Designing a minibinder for PreQ(1) synthase

An exposed protein strand offers backbone hydrogen bonds to a partner, but when charged side chains surround it, that partner must also compete with water. This is the problem posed by a site on PreQ(1) synthase from Halobacteria, where acidic residues mingle with arginines and hydrophobic patches. All structures and binding effects described here are computed, not measured.

Target sequence: MCAESLTDDRREDVLDGFEAPESDANQVYTFNSSELTALCPFDFGGPDYYEFTLRYIPDKMCVESKSLKQYLESFRDVEITGEEIGAEMYDAFDQLLDPKSIYLRLEQARRGGIEETVEYGDRSLSPN

Starting binder sequence: MDRHKTVRFTWRIYDPKYPDVEVTLTGDKKDFVRVSVYIDEDRDTIVIYLYRGGEEVRIEVPLPPR

Structure prediction before any mutation:
């Protein structure tokens, strides 16, 4: 069974990093986006829309912003839940950045007047 | 193992028919792969379904009547 699994196209493979600038100051990088959408696996596959928040204190690596945008866009046609998205993203960012501290939040308006917030990492980094 | 964190869910009710209610669950990231949440208006309850170690778990939280 040679070659059968060669189509391993992972969404996180589009992410690109660069070396963090050297600085005496502690720096917090913040990315917010309203552009994250995916397909609900429970309904007719209609879109779910998320508010994305990533905050981190870099060690040696930062995420390149265009690649981050591409990563968010890669979920558009995927049937997936917000908690699955968050778990995948958190692992991908932690692996890429190996940061001193990291926080990820996804917010979704669910049907029936309920908002869901899913949080990972160091909640002291949560923006107010 | 060493860098894995818990996942925290917060559900807020934005329906003006009910008081401001917030429900928070914290759990192992691997156990919360699928979560379903809704309001049962006939019983005035929040119903949460989640997978936990391969089992579906149902949680009900009562709300004040409308």
């Amino acid at each position: 069974m040679c070659a059968e699994s060669l189509t391993d196209d992972r969404r996180e493979d589009v992410l690109d990093g660069f070396e963090a600038p050297e600085s005496d100051a502690n720096q917090v990088y913040t990315f917010n986006s309203s552009e994250l959408t995916a397909l609900c696996p429970f309904d007719f596959g209609g879109p779910d829309y998320y508010e994305f928040t990533l905050r981190y204190i870099p060690d040696k690596m930062c995420v390149e912003s265009k690649s981050l945008k591409q990563y968010l866009e890669s979920f558009r046609d995927v049937e997936i839940t917000g908690e699955e998205i968050g778990a995948e993203m958190y692992d991908a960012f932690d692996q890429l950045l190996d940061p001193k501290s990291i926080y990820l939040r996804l917010e979704q308006a669910r049907r029936g007047g309920i908002e869901e917030t899913v949080e990972y990492g160091d909640r002291s980094l949560s923006p107010n | 193992m060493d860098r894995h964190k818990t996942v925290r869910f917060t559900w807020r009710i934005y329906d003006p028919k009910y008081p401001d209610v917030e429900v928070t669950l914290t759990g192992d990231k691997k156990d919360f792969v699928r979560v379903s949440v809704y309001i049962d208006e006939d019983r005035d309850t929040i119903v949460i379904y989640l997978y936990r170690g391969g089992e579906e778990v149902r949680i009900e939280v009562p709300l004040p009547p409308r």

In the starting model, the first strand of the 66-residue binder pairs with the target's backbone at E115, T117 and E119. Its third strand reaches target residues F42, E83, E84, R110 and I114. This design is the initial reference. Each candidate is built from the current reference and replaces it only by doing better.

What happens with T10L/W11N, in the first strand? Prediction: The pair is strongly deleterious, leaving no reliable bound model. In the reference, binder T10 pairs with the backbone of target T117, while W11 lies against target I114 and E116 and hydrogen bonds to the latter. Losing the broad tryptophan ring is a plausible cause, though the two changes cannot be separated.

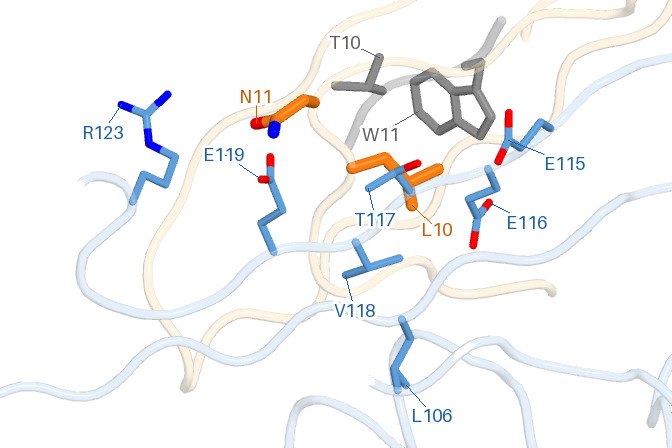
T10L/W11N is laid onto the reference pose near target E115, E116 and T117, with old side chains gray, new ones orange and target residues blue. In every panel, a dashed line is a polar contact in that particular model; some don't hold up in repeat predictions, and the text doesn't count them.

How does V7I, earlier in that strand, fare? Prediction: It comes out behind. Valine rests against target Y120, whereas the isoleucine candidate cannot be placed with confidence. Space may be tight here, but that is only a guess.

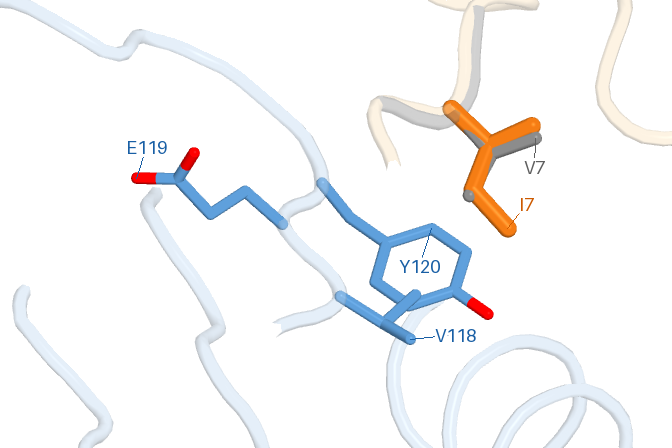
V7I is shown with target V118, E119 and Y120.

What about R34Y/Y38I, in the third strand? Prediction: The effect is neutral. Tyrosine at 34 keeps the arginine's packing against target F42 and T81 but gives up its salt bridge to E84. Position 38 goes from grazing target I114 to having no lasting contact.

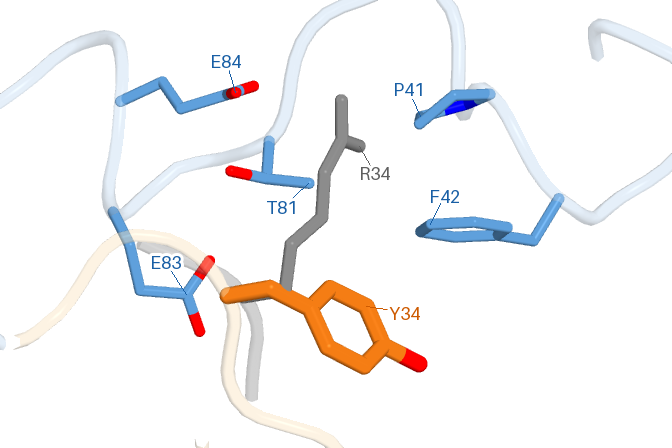
R34Y appears beside target F42, T81 and E84.

What does F9W/F32Y do? Prediction: It is expected to diminish binding sharply. Binder F9 sits against target E83, E116 and V118, while loop residue F32 only brushes E83. The candidate has no dependable pose. Tryptophan may be too bulky at 9, although the loop change could contribute.

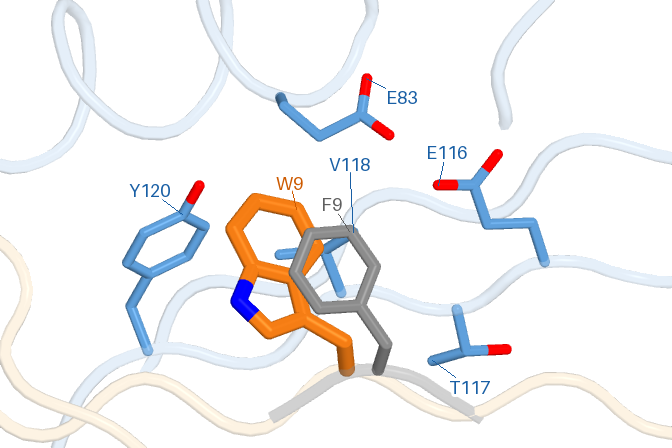
F9W is drawn with target E83, E116 and V118.

How does F9T/D15N compare? Prediction: This candidate falls behind. Threonine still touches target E116 and V118, but neither it nor binder V35 now contacts target E83. Loop position 15 loses a marginal contact with target G113. Threonine's smaller nonpolar surface may be part of the cost.

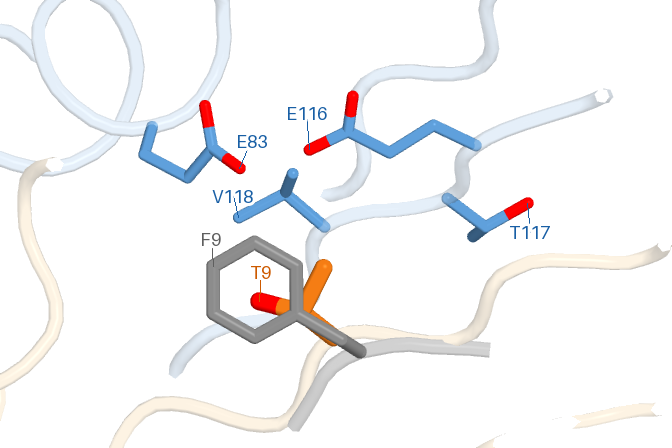
F9T is shown among target E83, E116 and V118.

What follows from V35S/I46F, in the third and fourth strands? Prediction: The pair comes out ahead and becomes the reference. Valine offered only a hydrocarbon side chain to a charged cluster, whereas serine hydrogen bonds to target E83, R110 and E116. Phenylalanine at 46 reaches target I114, which isoleucine did not steadily touch. Either match could explain the gain.

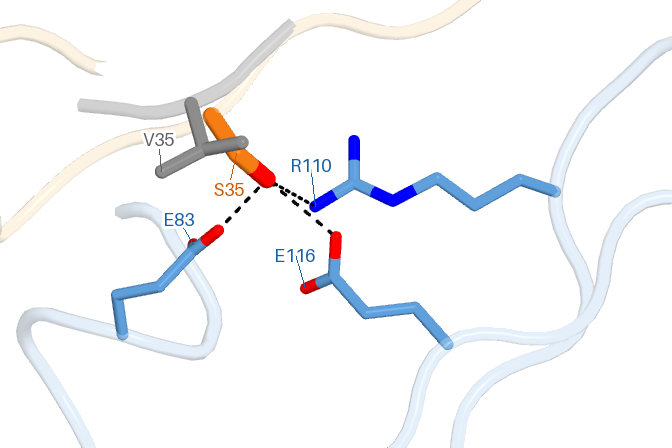
V35S appears with target E83, R110 and E116.

What is the effect of the loop changes R3Y/K29M? Prediction: Binding is expected to stay about the same. Methionine keeps the lysine's packing against target A87, Y90 and Y120 but loses the salt bridge to D91. Tyrosine settles against target G121 and D122, which arginine only skimmed. Gains and losses may cancel.

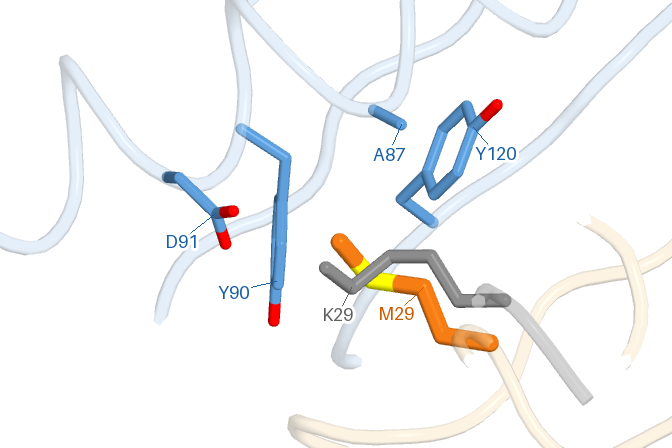
K29M is drawn beside target A87, Y90, D91 and Y120.

How does F9I fare? Prediction: It is beneficial and is carried forward. Isoleucine keeps the contact with target V118 and trades E83 for E116. Elsewhere, binder R34 and S36 gain packing against target P41 and F42, respectively. A compact, strand-favoring hydrophobic residue may fit better than a ring while supplying more nonpolar surface than threonine.

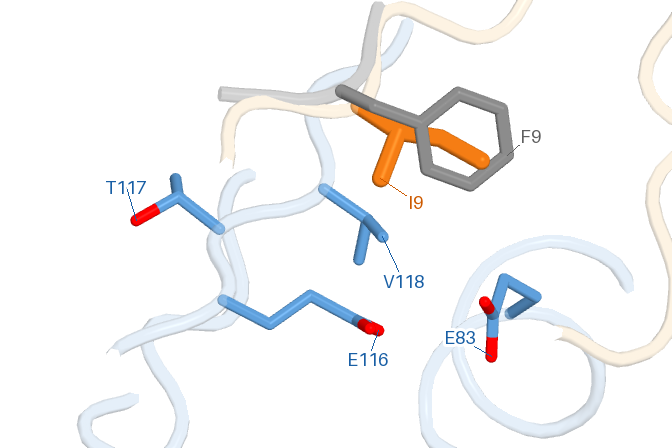
F9I is shown with target E83, E116 and V118.

What about Y14K/S36Y? Prediction: The pair is expected to boost binding, and it becomes the reference. In the loop, lysine preserves the backbone bond to target G113 and packing against E115, though not against R110. Serine at 36 touched target F42; tyrosine also lies against R111 and hydrogen bonds to it. Binder S35 and V37 regain contacts with target R110. This suggests a better seated third strand, but neither change is tested alone.

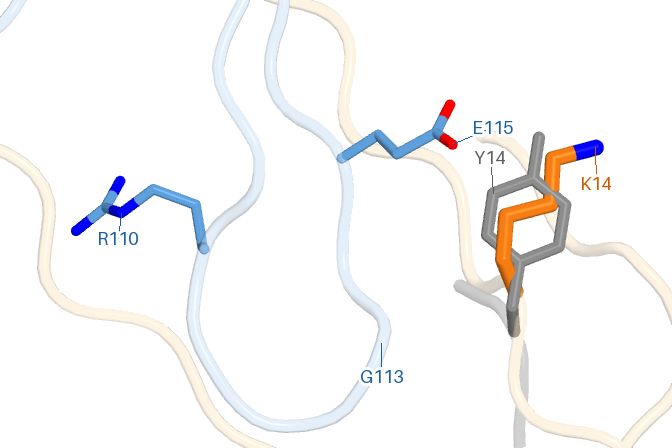
Y14K appears near target R110, G113 and E115.

What does R12K do in the first strand? Prediction: It is neutral. Lysine loses the arginine's hydrogen bond to target T117 but retains backbone pairing with E115, which may be what matters here.

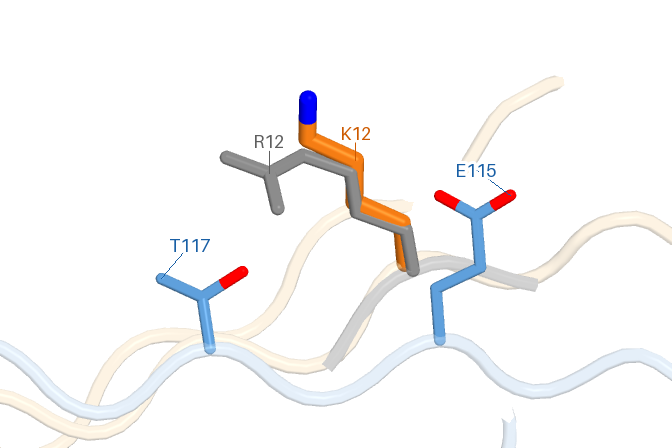
R12K is drawn with target E115 and T117.

And the neighboring I13F? Prediction: It comes out behind. Isoleucine hardly meets target G113 and I114, whereas phenylalanine presses against I114. Binder R3 also shifts from target G121 and D122 toward Y90 and D94. These contacts do not clearly explain the setback.

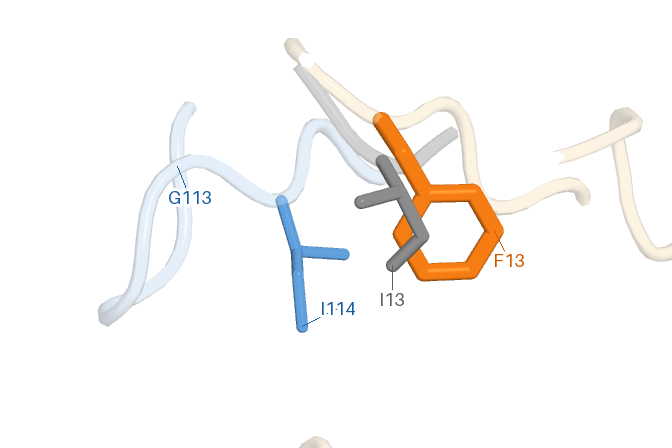
I13F is shown beside target G113 and I114.

How does V37S, in the third strand, compare? Prediction: It draws level with the reference. Valine's packing against target R110 and I114 dwindles to a light touch on I114, and binder S35 loses its bonds to R110. New packing, including binder K14 against target R110, may compensate.

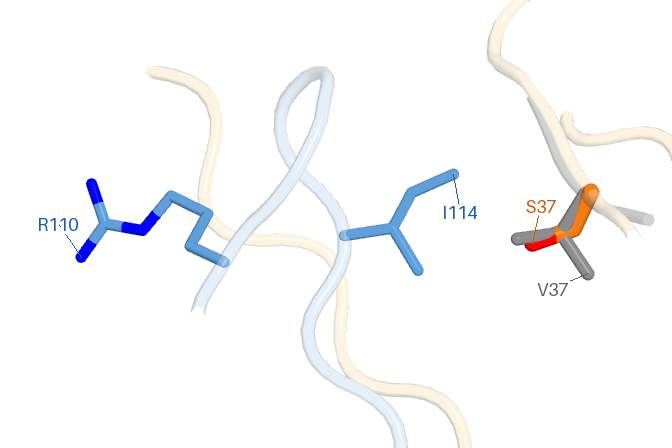
V37S appears with target R110 and I114.

What happens with K29R? Prediction: Little changes. Arginine keeps this loop's salt bridge to target D91, loses packing against Y120 and adds a hydrogen bond to the backbone of A87. Either positive side chain seems to serve.

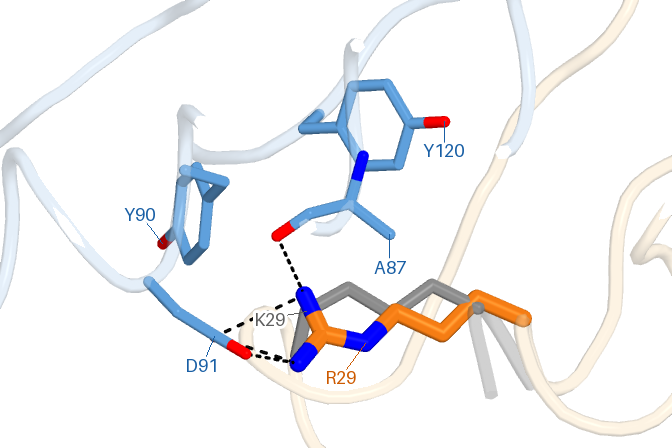
K29R is drawn near target A87, D91 and Y120.

What about R3I, near the binder's N terminus? Prediction: The change is neutral. Isoleucine still rests against target G121 and D122, so the arginine's salt bridge to D122 appears dispensable.

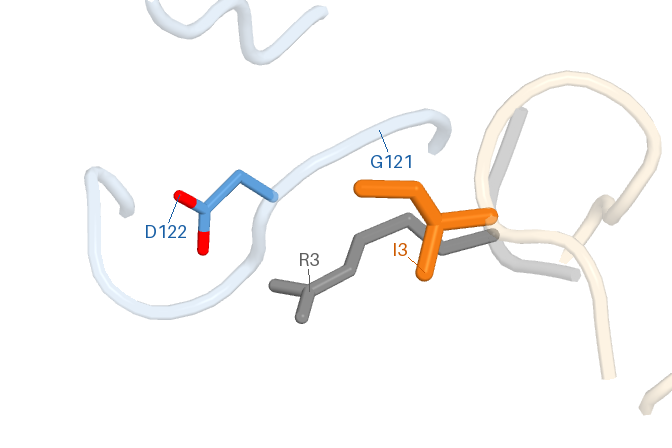
R3I is shown with target G121 and D122.

What does reversing that charge with R3E do? Prediction: Binding is expected to hold steady. Glutamate keeps the same packing, although the salt bridge gives way to a negative charge close to target D122. Water may screen charges at this loop.

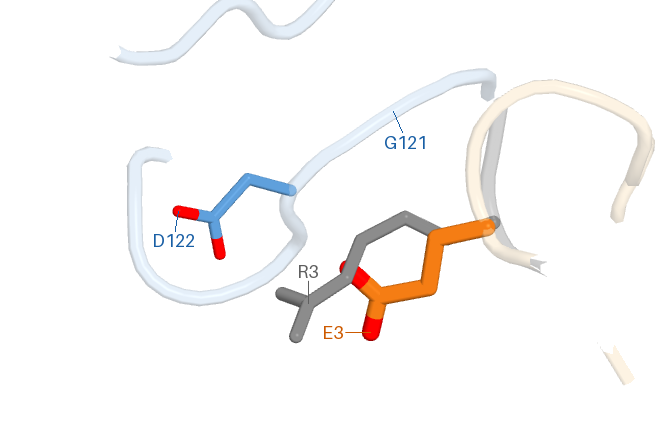
R3E appears beside target G121 and D122.

How does E55K, in the fifth strand, fare? Prediction: It comes out neither ahead nor behind. Neither side chain has a persistent target contact, and adding positive charge here brings no evident benefit despite the acidic site.

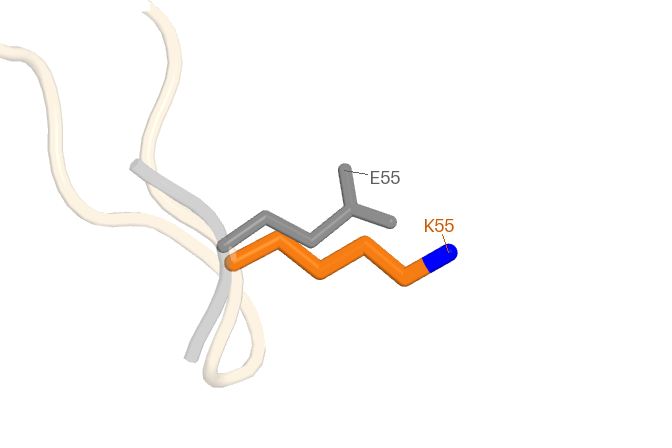
E55K is shown with no target residue close enough to draw.

What follows from W11H/S35T? Prediction: This candidate lands far behind. Histidine retains the tryptophan's contacts with target I114 and E116. Threonine keeps the serine's bonds to target E83 and E116 but loses the side-chain bond to R110, and binder V37 stops packing against R110. Such modest differences explain the large drop poorly. A smaller ring at 11 or a crowding methyl group at 35 could be responsible.

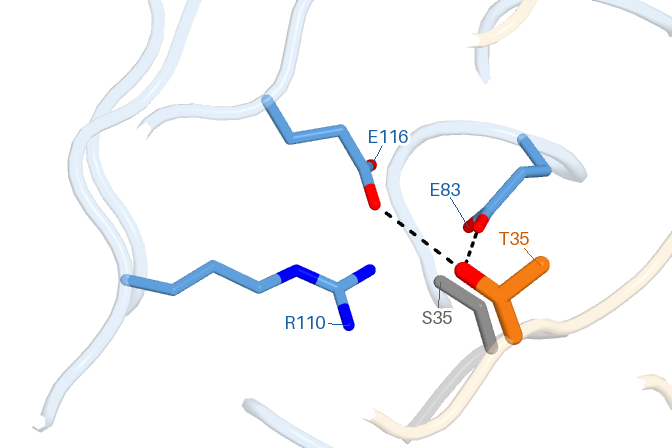
S35T is drawn among target E83, R110 and E116.

What does the combination R12K/V37S do? Prediction: It is neutral, like each change alone. Lysine again loses the hydrogen bond to target T117, and serine gives up most of the valine's packing against target R110 and I114. The reference stands.

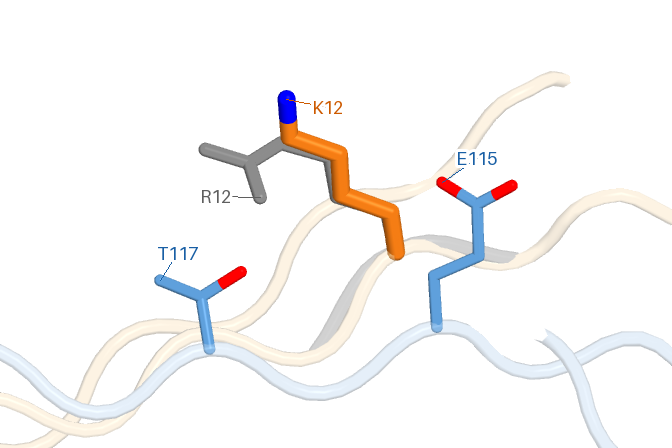
R12K appears alongside target E115 and T117.

The best design carries F9I/Y14K/V35S/S36Y/I46F. It comes out far ahead of the start in the prediction, with a confidently modelled interface.

Final binder sequence: MDRHKTVRITWRIKDPKYPDVEVTLTGDKKDFVRSYVYIDEDRDTFVIYLYRGGEEVRIEVPLPPR

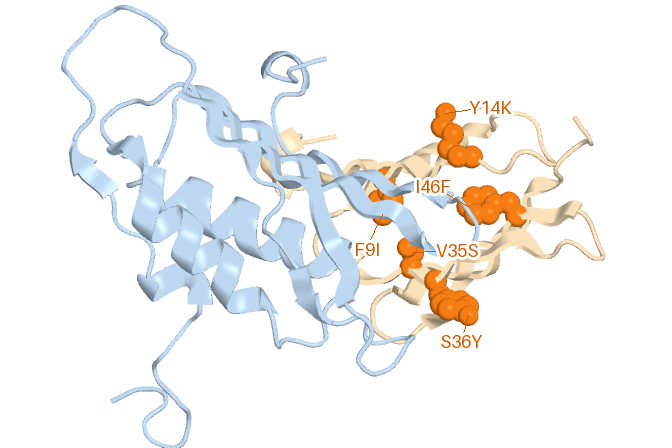
The whole final complex shows the target in pale blue, the binder in pale orange and side chains that differ from the start as orange spheres.

For this target, the predictions favor a binder whose positions 8, 10, 12 and 14 pair with the target backbone from E119 to G113. Between them, they favor valine at 7 and isoleucine at 9, against target Y120 and V118, and probably tryptophan at 11, over I114 and E116. On the third strand, the favored design places a small hydroxyl side chain at 35 among target E83, R110 and E116, and a tyrosine at 36 against F42 and R111. Phenylalanine at 46 adds cover for target I114. Support for those three residues, and for lysine at 14, comes from paired changes.

Side chains at binder positions 3, 12, 29, 37 and 55 have more freedom, and the salt bridges tested seem to add little. The predictions argue against isoleucine at 7 and phenylalanine at 13. Less certainly, because other changes accompanied them, they also discourage tryptophan or threonine at 9, smaller residues at 11 and threonine at 35.